Side-chain swaps in a minibinder against a Hymenobacter DUF4142 protein

The target was a DUF4142 domain-containing protein from Hymenobacter.

Target sequence: MRLSSVHFAAVLLVALSACNTESRKDPVAEAKFQNEKRIGDANVTEKQERDALFLVTAASRSMLDMEISQIAQRKAASPDVKYLAQMIVGQHGTMQAALNQLANQKSIVLPKGLGADQAKTVGELTALNGAAFDRKYVEVLEDVHKASIDDFDDMSEDAYDGDIRTFATTYLPTLKTHRDAAEKLSDQLPK

Starting binder sequence: MTEKEKFAEKVRSIGKDLDDKDNAERLARLFDASTQDQQNELFATLEGGDPAKKFFDHLPARR

Folding the sequences together gives this model.
Amino acid sequence: MRLSSVHFAAVLLVALSACNTESRKDPVAEAKFQNEKRIGDANVTEKQERDALFLVTAASRSMLDMEISQIAQRKAASPDVKYLAQMIVGQHGTMQAALNQLANQKSIVLPKGLGADQAKTVGELTALNGAAFDRKYVEVLEDVHKASIDDFDDMSEDAYDGDIRTFATTYLPTLKTHRDAAEKLSDQLPK
Amino acid sequence: MTEKEKFAEKVRSIGKDLDDKDNAERLARLFDASTQDQQNELFATLEGGDPAKKFFDHLPARR
């Protein structure tokens, strides 16, 4: 196994250099790759791979939500959008701490930074000001939280690991509150 | 008990029943008197479901 892992890694690097360069640079893709490799070496089930993907995705989305909300605390034009950003920063901070502890307990690698598509989204948002910034910020938050809610809802029932299932159950109401707040502000903001 | 822990305990105590308008107003006064870091800590401490929603909805109505 250990000797095979060394030779396998060398072969994978050659195979990956042409087609997977972008995935090696992308923190989200790198985390997925490391978890898939570890799980494959341990001969574990597809359900455990699904669990790892859930935590990677949750971490990635929470990092985006945190990044754009820290920007919004400074740039938002509407006081209500600033309040939303404060709630996100506070509550995603609490969720991220729980997620990091859980991932460490389960030997699941999390992304070290935003993925490429997420970094593009941050750049597009940062280029906006005033009401245009506020509308885009709330739109991104709503879309990301809707996707998170779908995953957390599924994994609150279907996660293989009981602690991961409990994490999804625990934070689902928080994400729903954020989605609802973003949706309410989207309806109220100037068009 | 640290000052951070005392603040969090106060937030949890007030936040137990935010259908009570007196508690919602007490929490809003605490929020208004707080630094930005304390305001973020208030949201970090407040339970994320209904308590957070009720408090967030209360903030604009006061202003």
């Amino acid at each position: 196994m250990r000797l095979s892992s060394v030779h396998f890694a060398a072969v994978l690097l050659v195979a990956l250099s042409a087609c997977n360069t972008e995935s090696r640079k992308d923190p989200v893709a790198e985390a997925k790759f490391q978890n898939e490799k570890r799980i494959g070496d341990a001969n574990v089930t597809e359900k455990q791979e699904r669990d790892a993907l859930f935590l990677v995705t949750a971490a990635s989305r929470s990092m985006l939500d945190m990044e754009i909300s820290q920007i919004a605390q400074r740039k938002a034009a509407s006081p209500d959008v600033k309040y939303l950003a404060q709630m996100i920063v506070g509550q995603h901070g609490t969720m991220q701490a729980a997620l990091n502890q859980l991932a460490n307990q389960k030997s699941i690698v999390l992304p070290k930074g935003l993925g490429a598509d997420q970094a593009k989204t941050v750049g597009e948002l940062t280029a906006l000001n005033g009401a245009a910034f506020d509308r885009k910020y709330v739109e991104v938050l709503e879309d990301v939280h809707k996707a998170s809610i779908d995953d957390f809802d599924d994994m609150s029932e279907d996660a293989y690991d009981g602690d991961i299932r409990t994490f999804a159950t625990t934070y689902l109401p928080t994400l729903k509150t954020h989605r609802d707040a973003a949706e309410k502000l989207s309806d109220q903001l100037p068009k | 008990m640290t000052e951070k822990e005392k603040f969090a305990e106060k937030v949890r105590s007030i936040g137990k029943d935010l259908d009570d308008k007196d508690n919602a107003e007490r929490l809003a006064r605490l929020f208004d008197a707080s630094t930005q870091d304390q305001q973020n800590e208030l949201f970090a401490t407040l339970e994320g479901g209904d308590p957070a929603k009720k408090f967030f909805d209360h903030l604009p109505a006061r202003r």

All structures and outcomes described here were predicted by computation, and none was checked by experiment.

The first round paired D50I with D57N, both in the binder's fourth helix, and predicted affinity fell sharply. D50 had made no steady contact, whereas D57 had formed a salt bridge with target K184. The variant could not be placed reliably on the target. Neutral asparagine cannot preserve a charge pair, which may explain the loss, although the isoleucine could also have contributed. The starting design remained the current lead.

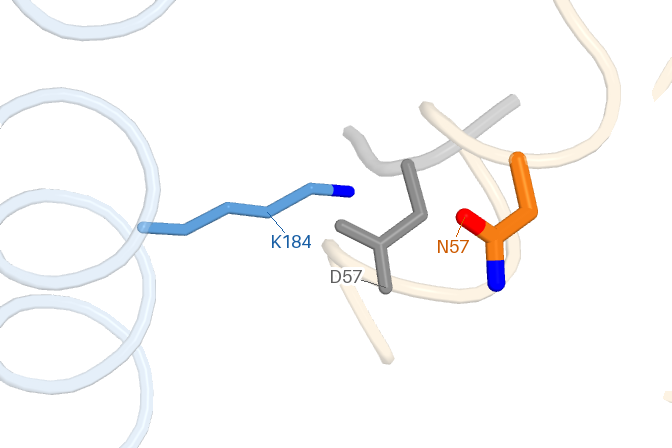
D57N near target K184, overlaid on the earlier pose, with the old side chain gray, the new one orange and target residues blue. These views use one predicted model apiece and draw its polar contacts as dashes; the text counts only contacts that most of the models share.

Round 2 made the swap E47G in the loop between the binder's third and fourth helices, and was predicted to impair binding. The glutamate had only brushed target Q91, while the glycine formed a backbone hydrogen bond to it. Elsewhere, however, binder A44 lost its hydrogen bond to target T94, and binder R63 its bond to target Y83. A more flexible loop may have unsettled the fit.

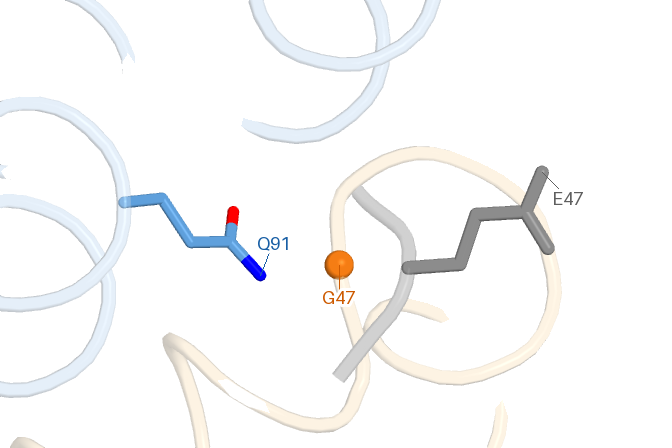
E47G beside target Q91.

In round 3, A44R in the binder's third helix decreased predicted affinity. Like alanine, arginine rested against target G90 and made a backbone hydrogen bond to target T94, but neighboring binder F43 lost its backbone bond to target Q91. Glycine lets another helix approach closely, and a small side chain probably suited that approach better.

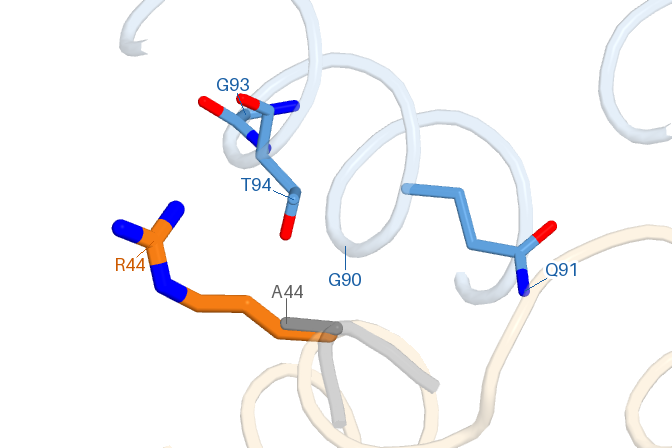
A44R with target G90, Q91, G93 and T94.

L59Y, in the binder's fourth helix, was predicted to impair binding in round 4. Both leucine and tyrosine lay against target Y83. Binder F43 gained packing with that ring and binder F55 a backbone hydrogen bond to the residue, while binder R63 lost its bond to it. The bulkier side chain seems to have rearranged the contacts around Y83 without improving the fit.

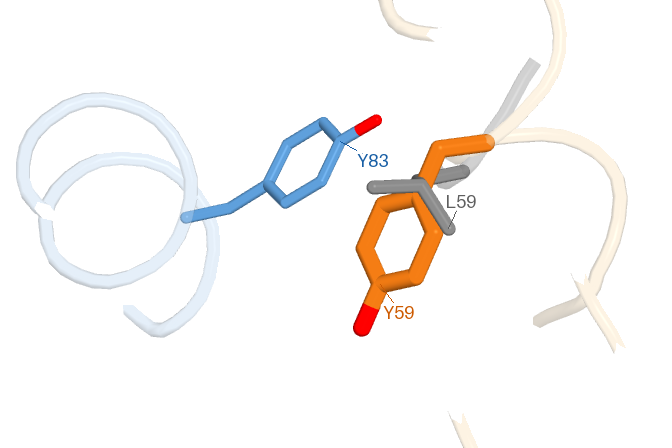
L59Y next to target Y83.

Round 5 combined Q36D and F43W in the binder's third helix, and predicted affinity increased. Q36 had grazed target Q73 and Q86, and the aspartate made no lasting contact. Tryptophan kept the phenylalanine's packing against target Q86 and M87, though not its backbone bond to Q91, and binder F56 now reached target L185. The broader ring may have covered the methionine better, but neither swap was tested alone. Both were carried forward in the current lead.

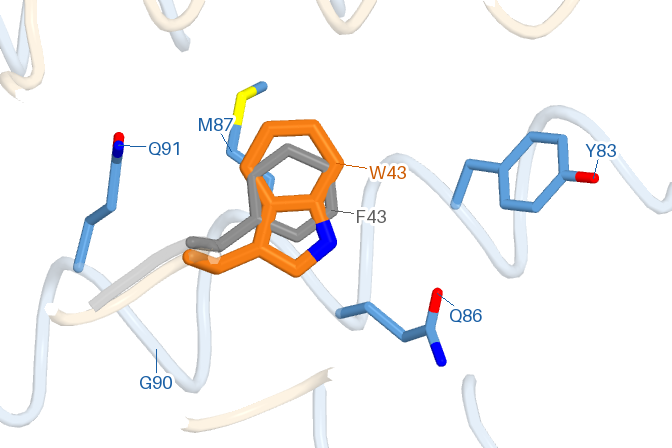
F43W among target Y83, Q86, M87, G90 and Q91.

With G48M in the binder's loop, round 6 lowered predicted affinity. Glycine had scarcely met target Q91 and T174, whereas methionine settled against both, along with T94 and Y171. Binder K53 also gained contact with target T177, but binder L46 lost its backbone hydrogen bond to target Q91. The added packing may have come at the expense of a loop shape that glycine adopts more easily.

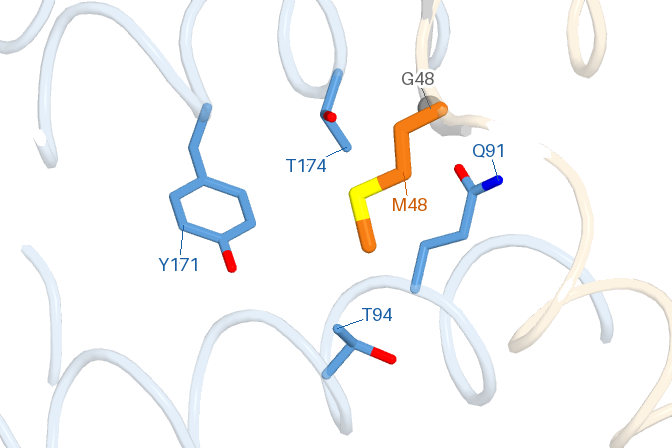
G48M with target Q91, T94, Y171 and T174.

Round 7 introduced E47H in the same loop and was predicted to impair binding severely. Histidine, like glutamate, made only glancing contact with target Q91, and farther away binder P60 lost its packing against target D80. These small changes did not account for so large a decline.

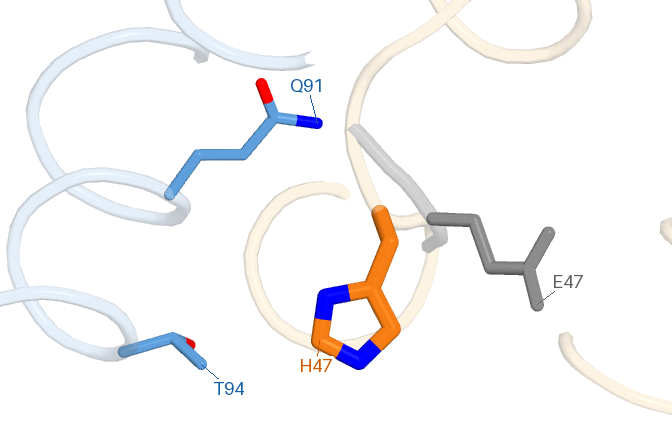
E47H near target Q91 and T94.

In round 8, G49K in the binder's loop and A52S in its fourth helix brought a steep decrease in predicted affinity. The G49 backbone had been hydrogen-bonded to target T177, and A52 had lightly touched target M87, Q91 and T177. No dependable bound arrangement emerged for the variant. Lysine may have crowded the loop's approach, though its effect could not be separated from that of the more polar serine.

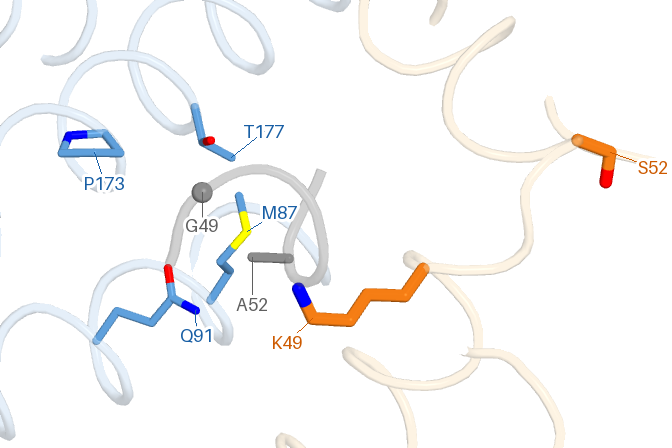
G49K and A52S overlaid on the earlier pose, with target M87, Q91, P173 and T177.

Round 9 tested W43H alone in the binder's third helix, and predicted affinity dropped greatly. Tryptophan had covered target Q86 and M87; with histidine, the binder's position became uncertain. The smaller, more polar ring probably offered too little hydrophobic surface to a patch that had accommodated both phenylalanine and tryptophan.

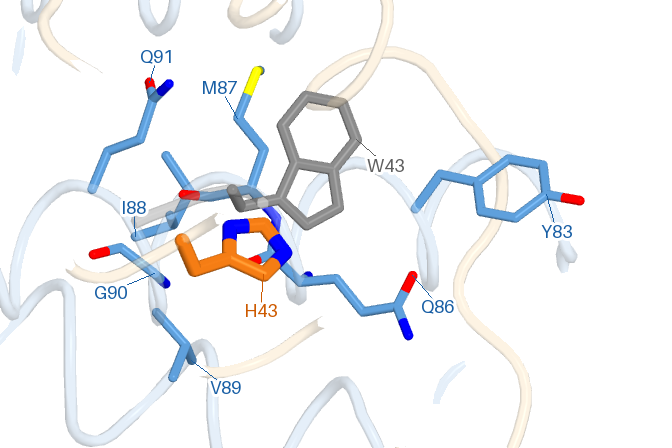
W43H overlaid on the earlier pose, with target residues including Y83, Q86, M87 and G90.

W43Y and R63H, the latter at the binder's C-terminus, were together predicted to impair binding strongly in round 10. In the current lead, W43 lay against target Q86 and M87, and R63 against target P79. The variant gave no trustworthy complex for comparison. Tyrosine might have placed a hydroxyl where a nonpolar ring edge fitted better, but losing the arginine could also have mattered.

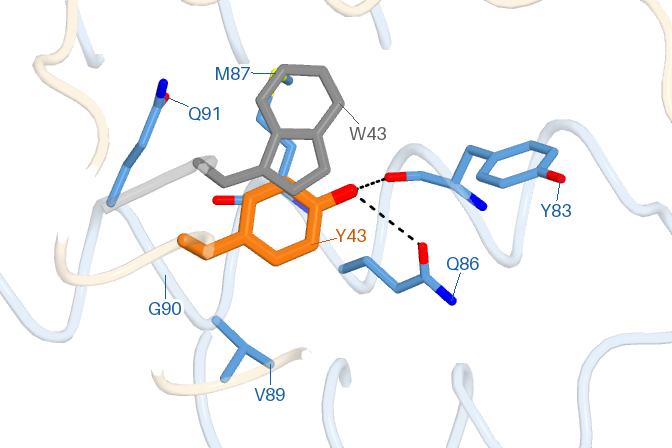
W43Y with target Y83, Q86, M87, V89, G90 and Q91.

Round 11 joined G48I in the binder's loop to P60K in its fourth helix, and predicted affinity decreased markedly. G48 had skimmed target Q91 and T174, and P60 had rested on target D80. The new contacts were unknown because the variant had no well-defined placement. Branched isoleucine could have strained the loop, in keeping with the methionine result, but the lysine's share remained unresolved.

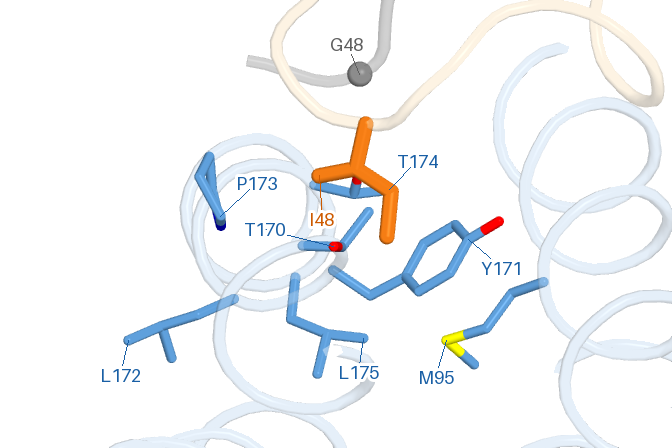
G48I overlaid on the earlier pose, near target M95 and the stretch from T170 to L175.

In round 12, P60M in the binder's fourth helix was predicted to improve binding. Proline had packed only against target D80, while methionine kept that contact and extended to target K184 and L185. Its flexible, nonpolar chain plausibly suited the leucine and the hydrocarbon stem of the lysine, and removing proline may also have eased the end of the helix. M60 joined D36 and W43 in the current lead.

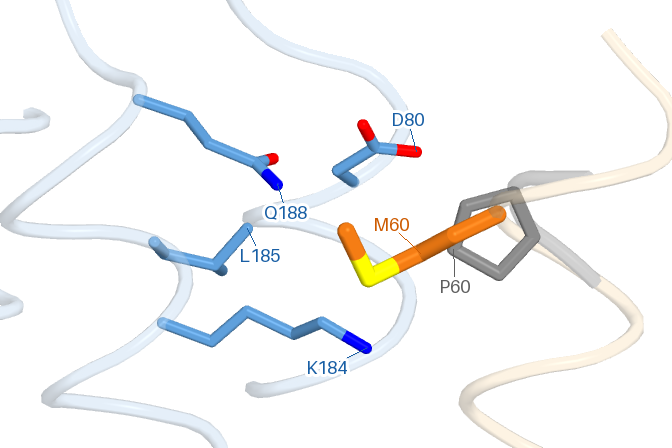
P60M with target D80, K184, L185 and Q188.

Round 13 placed E47K in the binder's loop and L59A in its fourth helix, with a large loss of predicted affinity. Lysine still only brushed target Q91, and alanine still met target Y83, so the contacts offered little explanation. Alanine presumably covered less of the ring than leucine had. Every replacement of E47 also removed a negative charge, which may have mattered beyond direct contact.

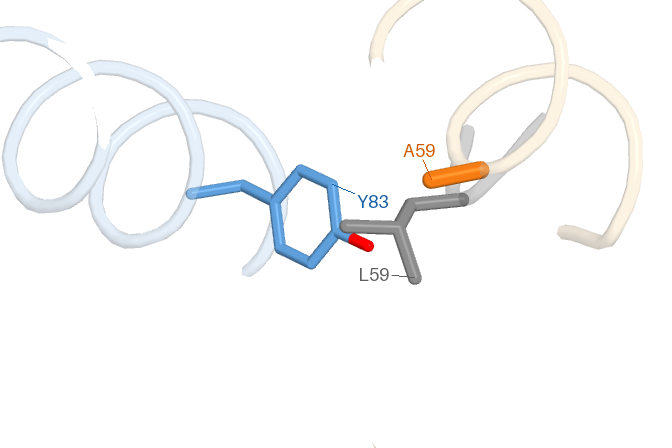
L59A beside target Y83.

A44L in the binder's third helix and F56I in its fourth made up round 14, which was predicted to impair binding greatly. Leucine kept only a faint touch on target G90 and T94, without alanine's backbone bond. Isoleucine retained target Y83, M87 and A181 but lost L84 and L185. Hydrogen bonds from binder N40 to target Q73 and from binder L46 to target Q91 also disappeared, although binder K53 gained packing with target T177. Excess bulk at one site and insufficient reach at the other may both have contributed.

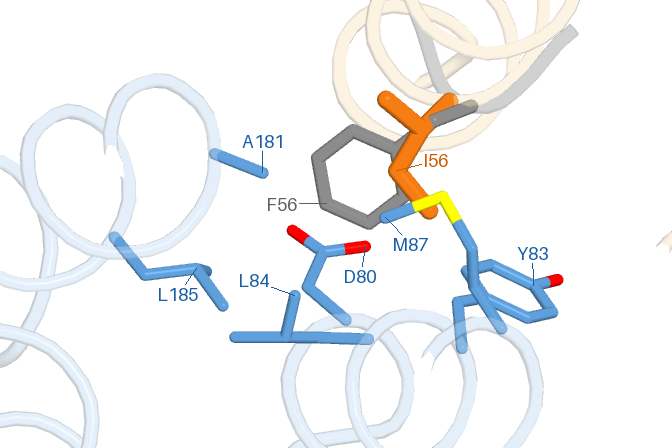
F56I among target D80, Y83, L84, M87, A181 and L185.

Round 15 brought A44E and M60F into the same two helices, and predicted affinity decreased. Glutamate stayed against target G90 but lost the backbone bond to target T94. Phenylalanine added target Q188 to the methionine's contacts, and binder K53 leaned on target T177. The lost bond may have outweighed the wider packing, or the rigid ring may have fitted less well than methionine.

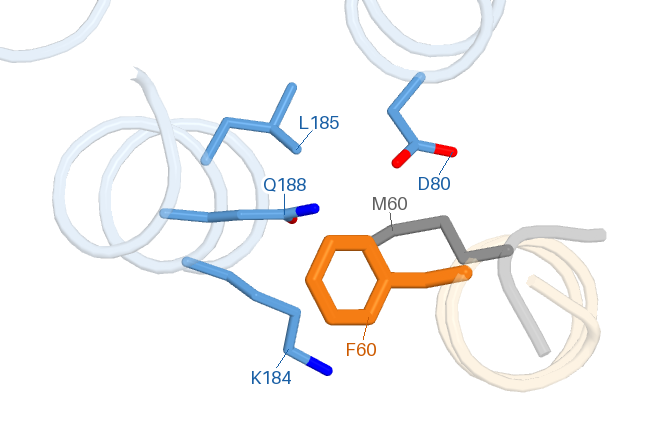
M60F with target D80, K184, L185 and Q188.

In round 16, F31Y in the binder's second helix and K53G in its fourth raised predicted affinity. Tyrosine preserved the packing against target Y83 and added a hydrogen bond to target Q86. Binder position 53 remained in marginal contact with target T177, while binder M60 lost its packing against target K184. The new bond was a plausible source of the gain, though the paired swaps left the credit uncertain. Both entered the current lead.

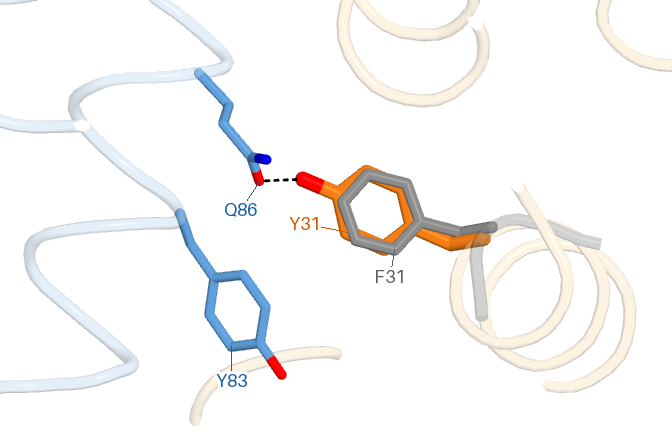
F31Y beside target Y83 and Q86.

Round 17 combined A44R in the binder's third helix with R63E at its C-terminus and was predicted to impair binding. R44 kept alanine's contacts with target G90 and T94. R63 had lain against target P79 and formed a salt bridge with target D80, whereas glutamate found no steady partner, although binder R62 gained a hydrogen bond to target Y83. Repulsion from D80 was plausible, but A44R had already lowered predicted affinity on its own.

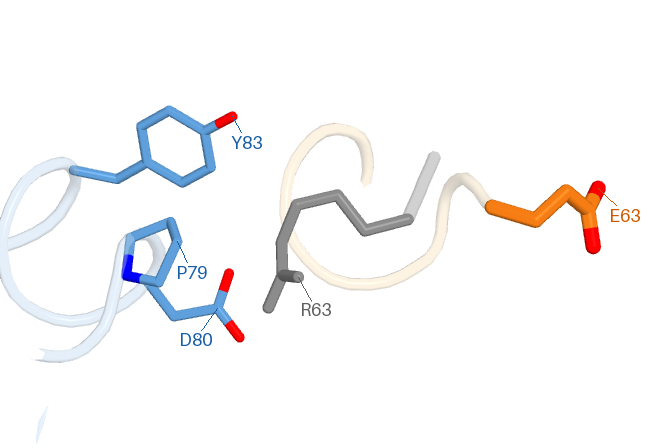
R63E near target P79, D80 and Y83.

The best design overall came from round 16 and carried F31Y, Q36D, F43W, K53G and P60M. Its predicted affinity was far higher than that of the starting binder, and its interface was modelled with confidence.

Final binder sequence: MTEKEKFAEKVRSIGKDLDDKDNAERLARLYDASTDDQQNELWATLEGGDPAGKFFDHLMARR

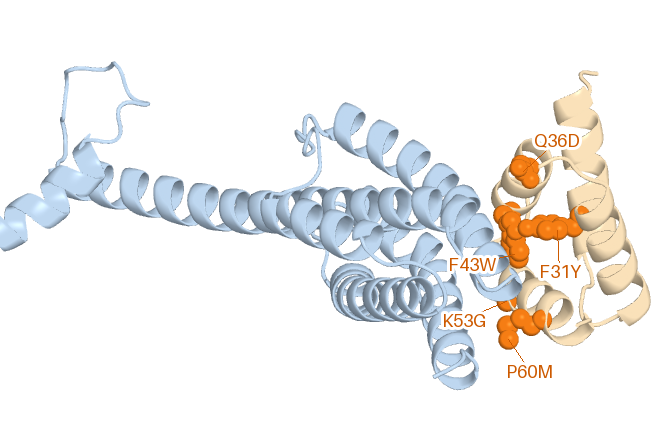
The whole final complex, with the target pale blue, the binder pale orange and the side chains that differ from the start as orange spheres.

The predictions favored a binder that covered the target's helical surface around Y83, M87 and L185 with substantial hydrophobic side chains. Binder F56 spanned target Y83, L84, M87, A181 and L185, and binder W43 covered target Q86 and M87. Leucine at binder position 59 suited target Y83, and flexible methionine at 60 reached target D80 and L185. Tyrosine at binder position 31 combined ring packing against target Y83 with a hydrogen bond to target Q86.

Polar contacts surrounded this core. The amide-bearing binder residues Q39 and N40 bonded to target Q86 and Q73, respectively, while acidic binder D57 paired with target K184 and basic binder R63 with target D80. Backbone hydrogen bonds tied binder W43 and L46 to target Q91, binder A44 to target T94, and binder G49 to target T177. Along that stretch of the binder, the predictions favored keeping a small alanine at 44, glutamate at 47 and glycines at 48 and 49.

The clearest binder changes to avoid, each predicted to impair binding alone, were histidine at 43, arginine at 44, glycine or histidine at 47, methionine at 48 and tyrosine at 59. Paired swaps also argued, less directly, against shrinking F56 or L59, enlarging G49, or giving up the charges of D57 and R63. Additional contact alone was not enough: the predictions favored extra bulk at binder positions 43 and 60 in the forms that were kept, but not at 44 or in the glycines of the adjoining loop.